Scientist: The target is a DUF4157 domain-containing protein from Chitinophagaceae, possibly just one domain of it. What is the site like?

Colleague: It spans helices, strands and loops, mixing hydrophobic side chains with lysines. All structures and outcomes here are computed, with no experimental check.

Scientist: The target sequence is: MAAIKLGVKSVAMVLGKTIHLHNTTKTVFLQHERWVKHELCHIKQFKEHGYAGFILKYIWESIRKGYYNNRFEVEAREAEDL

The starting antibody Fv, numbered sequentially along each chain, is: VH: EVKLEESGGGLVQPGGSMKLSCAASGFTFSDDAMDWVRQSPEKGLEWVAEIYPKSHGNAIHYAESVKGRFTVSRDDSKSSVYLQMNSLRAEDTGIYYCSGGDDDYWGQGTLVTVSA VL: QVVLTQSPGIMSASPGEKVTITCSASSSVLLMYWFQQKPGTSPKLWIYSTSNLESGVPARFRGSGSGTSYSLTISRMEAEDAATYYCQQSVFEESTFGGGTKLEIK

The predicted pose of the binder on its target:
Amino acid sequence: MAAIKLGVKSVAMVLGKTIHLHNTTKTVFLQHERWVKHELCHIKQFKEHGYAGFILKYIWESIRKGYYNNRFEVEAREAEDL
Amino acid sequence: EVKLEESGGGLVQPGGSMKLSCAASGFTFSDDAMDWVRQSPEKGLEWVAEIYPKSHGNAIHYAESVKGRFTVSRDDSKSSVYLQMNSLRAEDTGIYYCSGGDDDYWGQGTLVTVSA
Amino acid sequence: QVVLTQSPGIMSASPGEKVTITCSASSSVLLMYWFQQKPGTSPKLWIYSTSNLESGVPARFRGSGSGTSYSLTISRMEAEDAATYYCQQSVFEESTFGGGTKLEIK
Repeated sequence: MAAIKLGVKSVAMVLGKTIHLHNTTKTVFLQHERWVKHELCHIKQFKEHGYAGFILKYIWESIRKGYYNNRFEVEAREAEDL
Repeated sequence: EVKLEESGGGLVQPGGSMKLSCAASGFTFSDDAMDWVRQSPEKGLEWVAEIYPKSHGNAIHYAESVKGRFTVSRDDSKSSVYLQMNSLRAEDTGIYYCSGGDDDYWGQGTLVTVSA
Repeated sequence: QVVLTQSPGIMSASPGEKVTITCSASSSVLLMYWFQQKPGTSPKLWIYSTSNLESGVPARFRGSGSGTSYSLTISRMEAEDAATYYCQQSVFEESTFGGGTKLEIK
């Protein structure tokens, strides 16, 4: 699932194996190493759980634990430092 | 078992129209993104269009080479995706596949021949 | 749009030979995907996210690379590996495929 920063003008949204950029460019996005690693983790999660499976699990986690503490978002933030 | 089956291909004259269908089974169609990809000897594999599930607003994207001429749509109640092709050109000739699950699943393809 | 250039276009390999197929991108793509296609069939996902083998793919296959340079390697060619292999980038914008490498058994 996309890591959307509310109130930030630039957004990257992962759908399956594609990163959709809004208010930023590929060149600019690629310069942000931590942001790139965050979104690559979501691509991995889509593949591991399947497209529909990941979306359903992601929504369930967000309902139970909130967006920030969603285990998939926690994993993606951990991937920023690898 | 996941199955995708394309249909609707055939011979058509340049400038003509044709509608392709892809029937899906064996997975949750309404939650999957679906793509059309074509293949020709001259250009190899070419992505054509994608349509996302309703959970993502049914967002649609087209390859630049077909934008304005092709329209993709889906009918979740029939687990089907469609490709309406208008103003066909010789370079649109090829085998058209539908794919889903991030290209994990491909149909057998349907041949479209655009020839005078 | 990212152009993917595969090399070689066609090659032959004897059983047991090591095979390397390359895919060069016109700009960075982060991840590369590989498909195998045999005559009369549709393409099959073979390697995803650069280096991960799809389920059922023999362990003799390996994917590697980063940035603009990627490869598919077969450690020991087998007759069943004869096929056309396509690389694909799908991380950004329009997904694009390489032109294919036809791998023949000698």

One variant changes heavy-chain Asp102 to Ala and Asp103 to Glu, and light-chain Phe92 to Ser. Both aspartates meet target Lys17, while Phe92 lies against target Leu21, Lys26, Phe29 and Leu30. What happens?

Colleague: Predicted binding is far weaker, so the starting design remains the incumbent. No reliable pose emerges. Stripping a ring from that hydrophobic patch is a plausible cause, though the changes can't be separated.

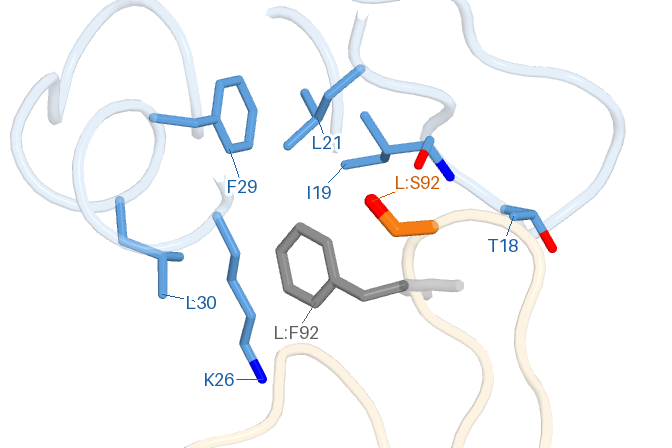
Light-chain Phe92 to Ser, overlaid on the earlier pose near target Leu21, Phe29 and Leu30, with the old side chain gray, the new orange and target residues blue. Dashes in these pictures mark polar contacts in a single prediction; the text counts only contacts that most of the models share.

Scientist: What about heavy-chain Asp102 to Pro, beside target Gly16 and Lys17, with light-chain Tyr48 to Arg, against target Lys47?

Colleague: Predicted affinity decreases. Pro102's backbone hydrogen-bonds to target Lys47, but Arg48 brings positive charge near that lysine, probably repelling it. Salt bridges to both target lysines disappear.

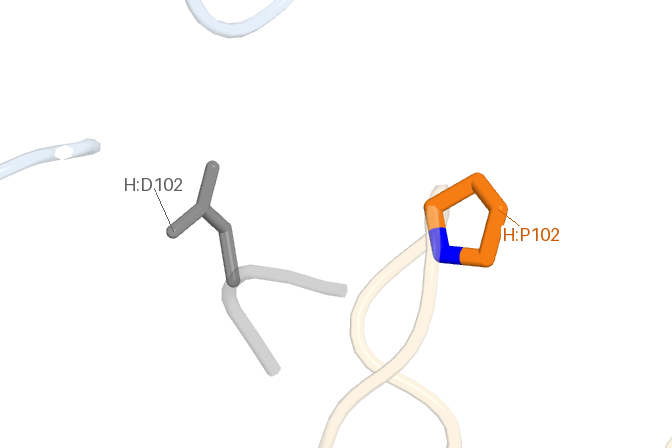
Heavy-chain Asp102 to Pro, with the old binder overlaid on the new pose and no target residue near enough to draw.

Scientist: Take heavy-chain Ala33 to Asn and Ser55 to Leu, with light-chain Ser28 to Leu. Ala33 touches target Tyr51, Ser55 has no lasting contact, and Ser28's backbone hydrogen-bonds to target Lys26.

Colleague: Predicted binding is stronger, making this the incumbent. Leu28 keeps the backbone bond and reaches target Leu30, Leu55 meets target Ile55, and Asn33 only grazes Tyr51. Extra hydrophobic burial likely helps, as may a new salt bridge from light-chain Glu93 to Lys26.

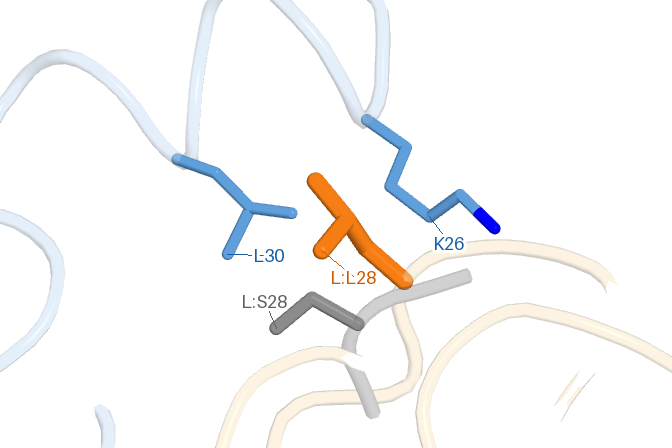
Light-chain Ser28 to Leu, beside target Lys26 and Leu30.

Scientist: And heavy-chain His56 to Tyr and Asp103 to Phe, with light-chain Leu28 to Ser? His56 touches target Leu15 and Tyr51, Asp103 pairs with target Lys17, and Leu28 covers target Leu30.

Colleague: Predicted affinity decreases. Tyr56 adds target Ile55 and a hydrogen bond to Tyr51's backbone, but Phe103 merely rests against Lys17 and Ser28 leaves Leu30. Those losses may outweigh the gains.

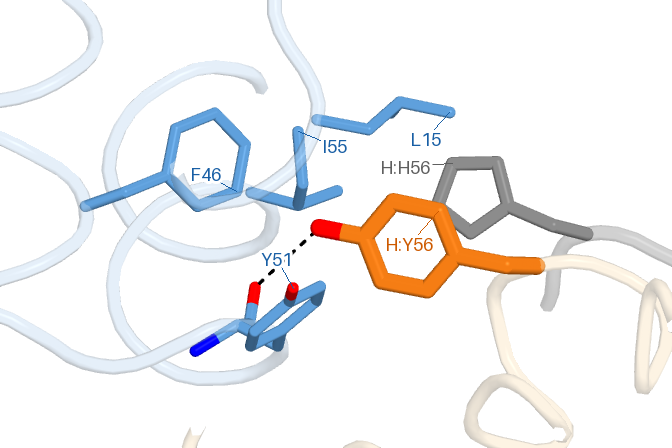
Heavy-chain His56 to Tyr, among target Leu15, Tyr51 and Ile55.

Scientist: Consider heavy-chain Asp32 to Gln and Asp102 to Glu, with light-chain Ser90 to Thr. Asp32 grazes target Tyr51, Asp102 hydrogen-bonds with target Lys17, and Ser90 brushes target Lys17 and Thr18.

Colleague: Binding is predicted to be weaker. Gln32 stays marginal and Thr90 touches Lys17, but Glu102 shifts to Tyr51, and light-chain Gln88 also loses its bond to Lys17. Disturbing that polar network is a likely cost.

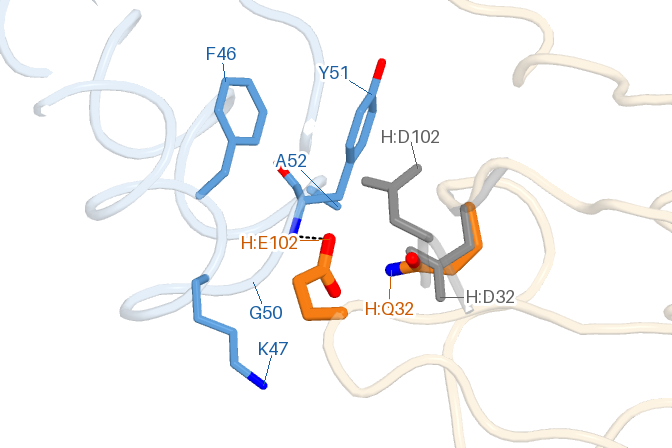
Heavy-chain Asp102 to Glu and Asp32 to Gln near target Lys47 and Tyr51, with the old binder overlaid on the new pose.

Scientist: How about heavy-chain Leu55 to Val, with light-chain Leu31 to Ser and Phe92 to Tyr? Leu55 touches target Ile55, Leu31 target Leu40 and Ile43, and Phe92 the patch around target Phe29.

Colleague: Predicted affinity drops sharply, and the binder can't be placed with confidence. Each change shrinks a hydrophobic side chain or adds polarity, which presumably suits these greasy surfaces poorly.

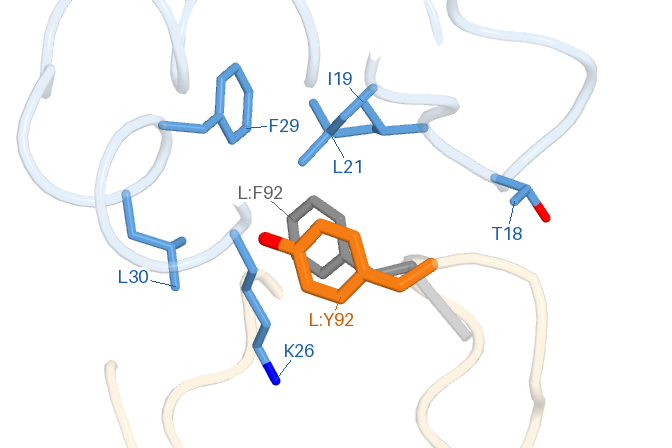
Light-chain Phe92 to Tyr, near target Ile19, Leu21, Phe29 and Leu30.

Scientist: Suppose light-chain Leu28 goes to Ser, Glu54 to Ala and Glu93 to Asp. Leu28 covers target Leu30, and the glutamates pair with target Lys47 and Lys26, respectively.

Colleague: Predicted binding is weaker. Ser28 retains only the backbone bond to Lys26, and neither Ala54 nor Asp93 holds a steady contact. Lost packing and lost charge pairing could both contribute.

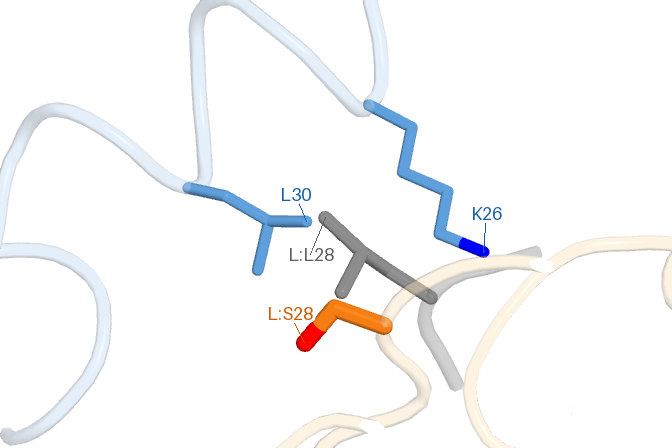
Light-chain Leu28 to Ser, beside target Lys26 and Leu30.

Scientist: What of heavy-chain Leu55 to Ile and Asp103 to Thr, with light-chain Phe92 to Ile? They currently meet target Ile55, Lys17 and the Phe29 patch, respectively.

Colleague: Predicted affinity falls. The contact with target Ile55 survives, and Thr103 hydrogen-bonds to Lys17 in place of the salt bridge. Ile92 misses target Ile19 and Leu21, suggesting that it lacks the ring's reach.

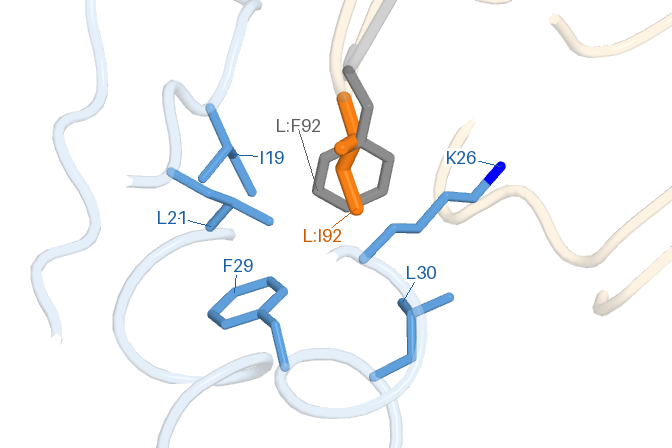
Light-chain Phe92 to Ile, near target Ile19, Leu21, Phe29 and Leu30.

Scientist: Now heavy-chain Tyr52 to Asp, with light-chain Ser49 to Gly and Glu54 to Asn. Tyr52 lies against target Leu15 and Tyr51, Ser49 brushes target Ile43, and Glu54 pairs with target Lys47.

Colleague: Predicted binding is much weaker. Asp52 hardly reaches Leu15, Gly49 loses touch, and Asn54 offers Lys47 a neutral hydrogen bond. Replacing a ring with a charge beside leucine is probably costly.

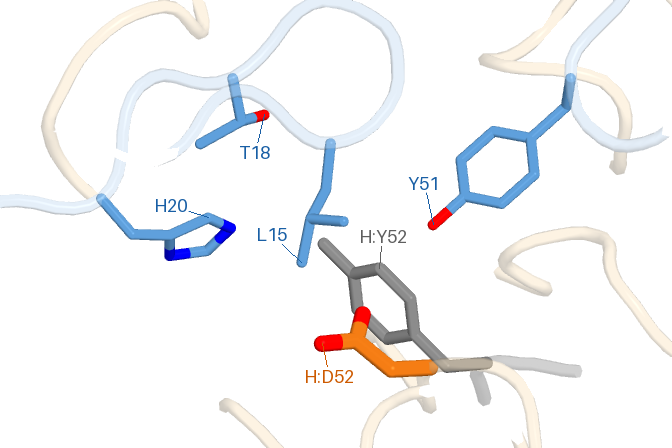
Heavy-chain Tyr52 to Asp, near target Leu15, His20 and Tyr51.

Scientist: And heavy-chain Asp32 to Thr, with light-chain Tyr33 to Ile and Ser90 to Phe? Asp32 grazes target Tyr51, Tyr33 rests against target Lys17, and Ser90 brushes target Lys17 and Thr18.

Colleague: There is a large decrease in predicted affinity, with no dependable pose. Phe90 might crowd Lys17 while Ile33 withdraws its aromatic support, but that is conjecture.

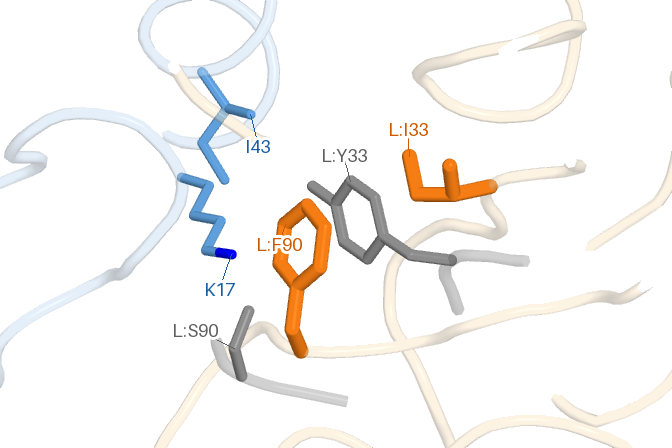
Light-chain Ser90 to Phe and Tyr33 to Ile, near target Lys17 and Ile43.

Scientist: Take heavy-chain His56 to Phe with light-chain Glu93 to Asp. His56 touches target Leu15 and Tyr51, and Glu93 pairs with target Lys26.

Colleague: Predicted affinity increases, and both changes enter the incumbent. Phe56 spans target Leu15 and Ile55, where a nonpolar ring likely fits better than histidine. Asp93 keeps the salt bridge this time, so its contacts appear to depend on context.

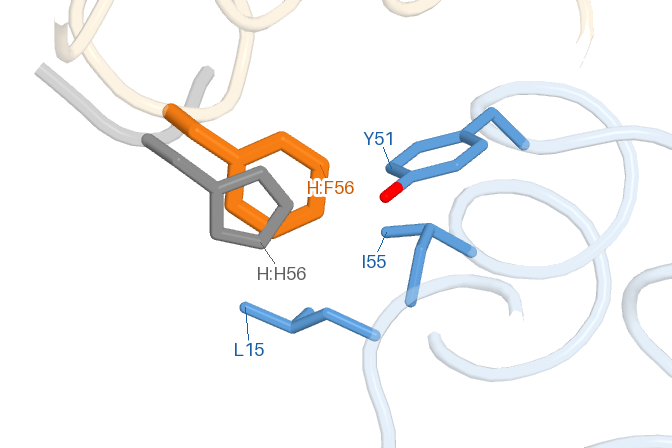
Heavy-chain His56 to Phe, among target Leu15, Tyr51 and Ile55.

Scientist: What about heavy-chain Leu55 to Ser and Asp104 to Glu? Leu55 now only grazes target Ile55, and Asp104 pairs with target Lys47.

Colleague: Predicted binding is weaker. Glu104 preserves the salt bridge, while Ser55 makes no lasting contact. So small a difference doesn't readily explain the result.

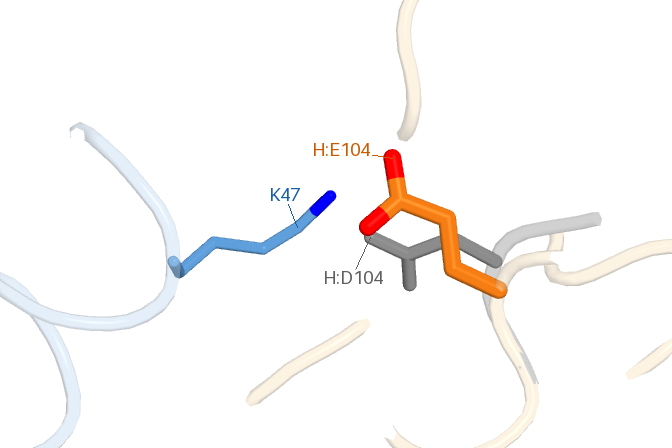
Heavy-chain Asp104 to Glu, beside target Lys47.

Scientist: Consider heavy-chain Asn33 to Tyr and Phe56 to Ala, with light-chain Ser90 to Asp. Asn33 touches target Tyr51, Phe56 spans target Leu15 and Ile55, and Ser90's backbone bonds to target Thr18.

Colleague: Predicted affinity decreases steeply. Tyr33 and Ala56 both touch Tyr51, and Asp90 adds a salt bridge to target Lys17. Yet Ala56 abandons Leu15 and Ile55, a loss the charge pair may be unable to offset.

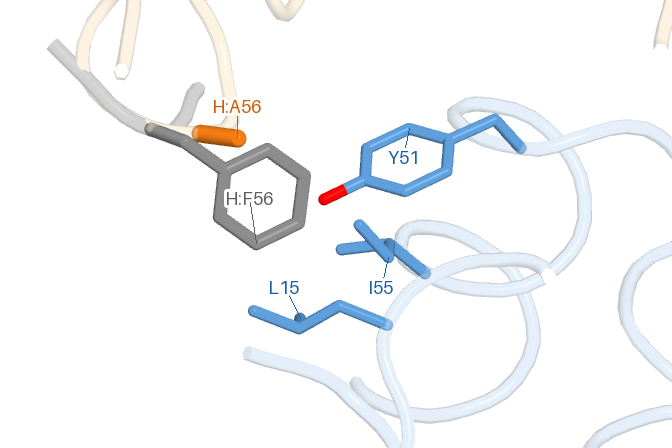
Heavy-chain Phe56 to Ala, near target Leu15, Tyr51 and Ile55.

Scientist: How about heavy-chain Tyr52 to Phe and Gly101 to Leu, with light-chain Asp93 to Gly? Tyr52 touches target Leu15, Gly101 has no stable partner, and Asp93 pairs with target Lys26.

Colleague: Predicted binding is stronger, so this becomes the incumbent. Phe52 meets target Leu15 and His20, Leu101 brushes target Lys17, and Gly93 grazes target Thr18. Heavy-chain Asp103 moves to target Tyr51, hydrogen-bonding to its backbone. Improved packing may compensate for the salt bridges lost by light-chain Asp93 and heavy-chain Asp103 and Asp104.

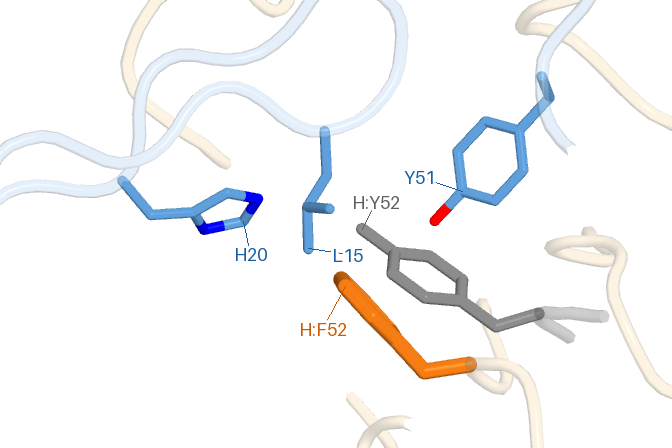
Heavy-chain Tyr52 to Phe, near target Leu15, His20 and Tyr51.

Scientist: And heavy-chain Asp32 to Tyr, with light-chain Ser90 to Asp and Val91 to Phe? Asp32 skims target Tyr51 and Ala52, Ser90 bonds to target Thr18, and Val91 lies against target Ile19, backbone bonded to backbone.

Colleague: Predicted binding is far weaker, and no trustworthy pose results. Backbone pairing needs a close approach, which a bulky Phe91 could obstruct.

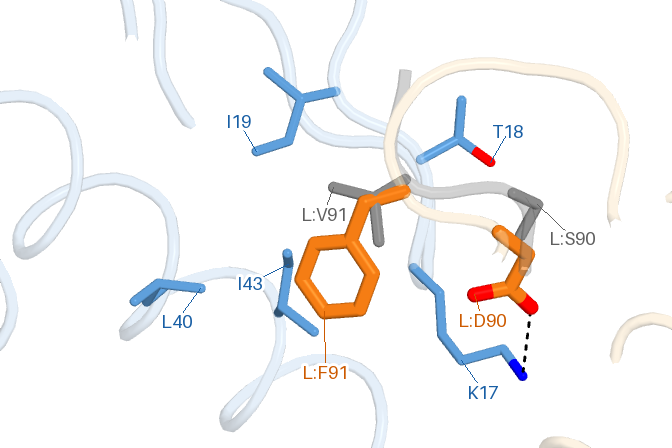
Light-chain Val91 to Phe and Ser90 to Asp, near target Lys17, Thr18 and Ile19.

Scientist: Suppose heavy-chain Asp102 goes to Tyr, with light-chain Leu28 to Phe and Phe92 to Tyr. Asp102 bonds to target Lys17's backbone, Leu28 covers target Leu30, and Phe92 fills the target's Phe29 patch.

Colleague: Predicted affinity falls a long way. Phe28 keeps leucine's contacts, and Tyr102 spreads to target Phe46 and Lys47 but loses the hydrogen bond. Tyr92 leaves target Ile19 and Leu21, perhaps because its hydroxyl is unwelcome there.

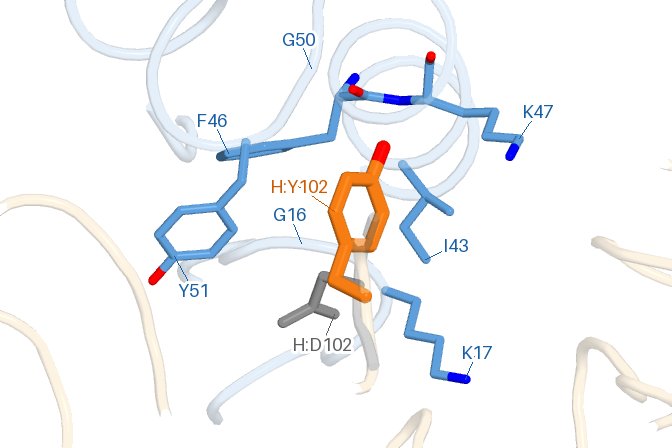
Heavy-chain Asp102 to Tyr, among target Lys17, Phe46, Lys47 and Tyr51.

Scientist: What of light-chain Leu28 to Val and Glu54 to Met? Leu28 meets target Lys26 and Leu30, and Glu54 pairs with target Lys47.

Colleague: Predicted binding is weaker. Val28 keeps both contacts, but Met54 only skims Lys47, and light-chain Phe92 slips off target Ile19. The missing charge is a reasonable suspect.

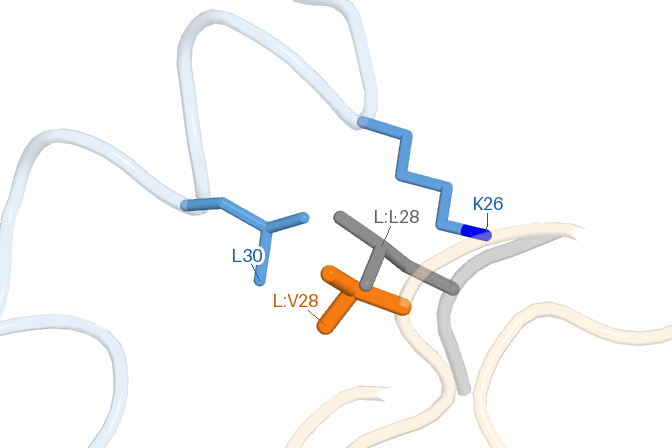
Light-chain Leu28 to Val, beside target Lys26 and Leu30.

Scientist: Take heavy-chain Leu101 to Pro, with light-chain Glu54 to Ser and Val91 to Asn. Leu101 brushes target Lys17, Glu54 pairs with target Lys47, and Val91 holds target Ile19.

Colleague: Predicted affinity decreases greatly. Pro101 and Ser54 lose contact, and Asn91 keeps the backbone bond without the hydrophobic packing. Heavy-chain Asp102 also releases Lys17's backbone, possibly because proline reshapes the loop.

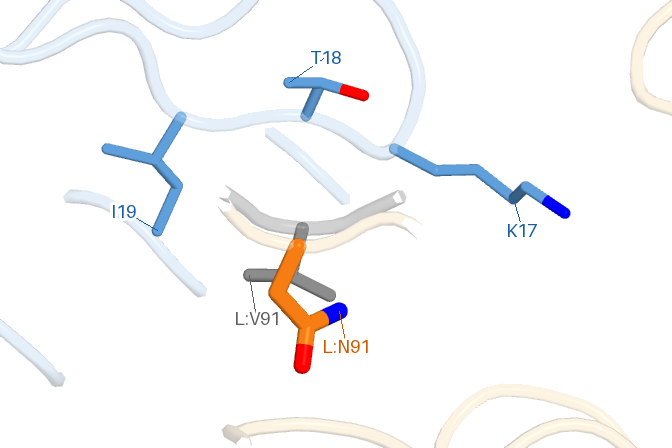
Light-chain Val91 to Asn, near target Lys17, Thr18 and Ile19.

Scientist: Which design is best overall?

Colleague: The incumbent, with a confidently modelled interface and far stronger predicted binding than the start. It carries heavy-chain Asn33, Phe52, Leu55, Phe56 and Leu101, and light-chain Leu28 and Gly93. Its sequence is: VH: EVKLEESGGGLVQPGGSMKLSCAASGFTFSDDNMDWVRQSPEKGLEWVAEIFPKLFGNAIHYAESVKGRFTVSRDDSKSSVYLQMNSLRAEDTGIYYCSGLDDDYWGQGTLVTVSA VL: QVVLTQSPGIMSASPGEKVTITCSASSLVLLMYWFQQKPGTSPKLWIYSTSNLESGVPARFRGSGSGTSYSLTISRMEAEDAATYYCQQSVFGESTFGGGTKLEIK

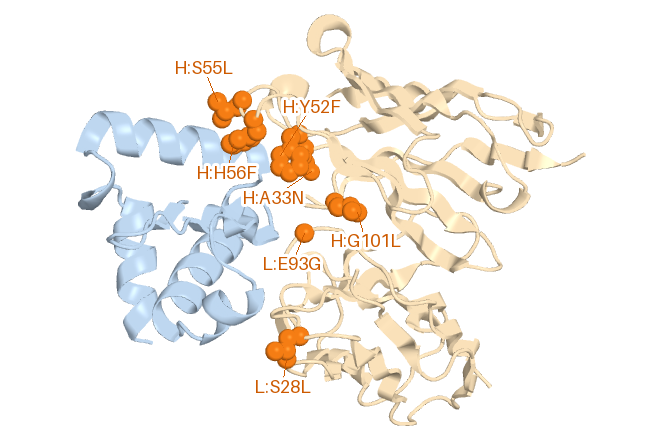
The final complex, with the target pale blue, the binder pale orange and side chains that differ from the start as orange spheres.

Scientist: So what does this target want from a binder?

Colleague: The changes came in groups, so individual credit is inferred. The predictions favor hydrophobic coverage: light-chain Phe92 across target Ile19, Leu21, Phe29 and Leu30, light-chain leucines at 28, 30 and 31 along the helices, and heavy-chain Phe52 and Phe56 over target Leu15. Compact light-chain Ser90 and Val91 suit backbone bonding to the target's strand.

Among polar contacts, they favor heavy-chain Asp102 at target Lys17's backbone and light-chain Glu54 at target Lys47, while some other salt bridges appear dispensable. They argue against shrinking those rings, adding a hydroxyl at light-chain 92, crowding light-chain 90 and 91, or placing positive charge beside target Lys47.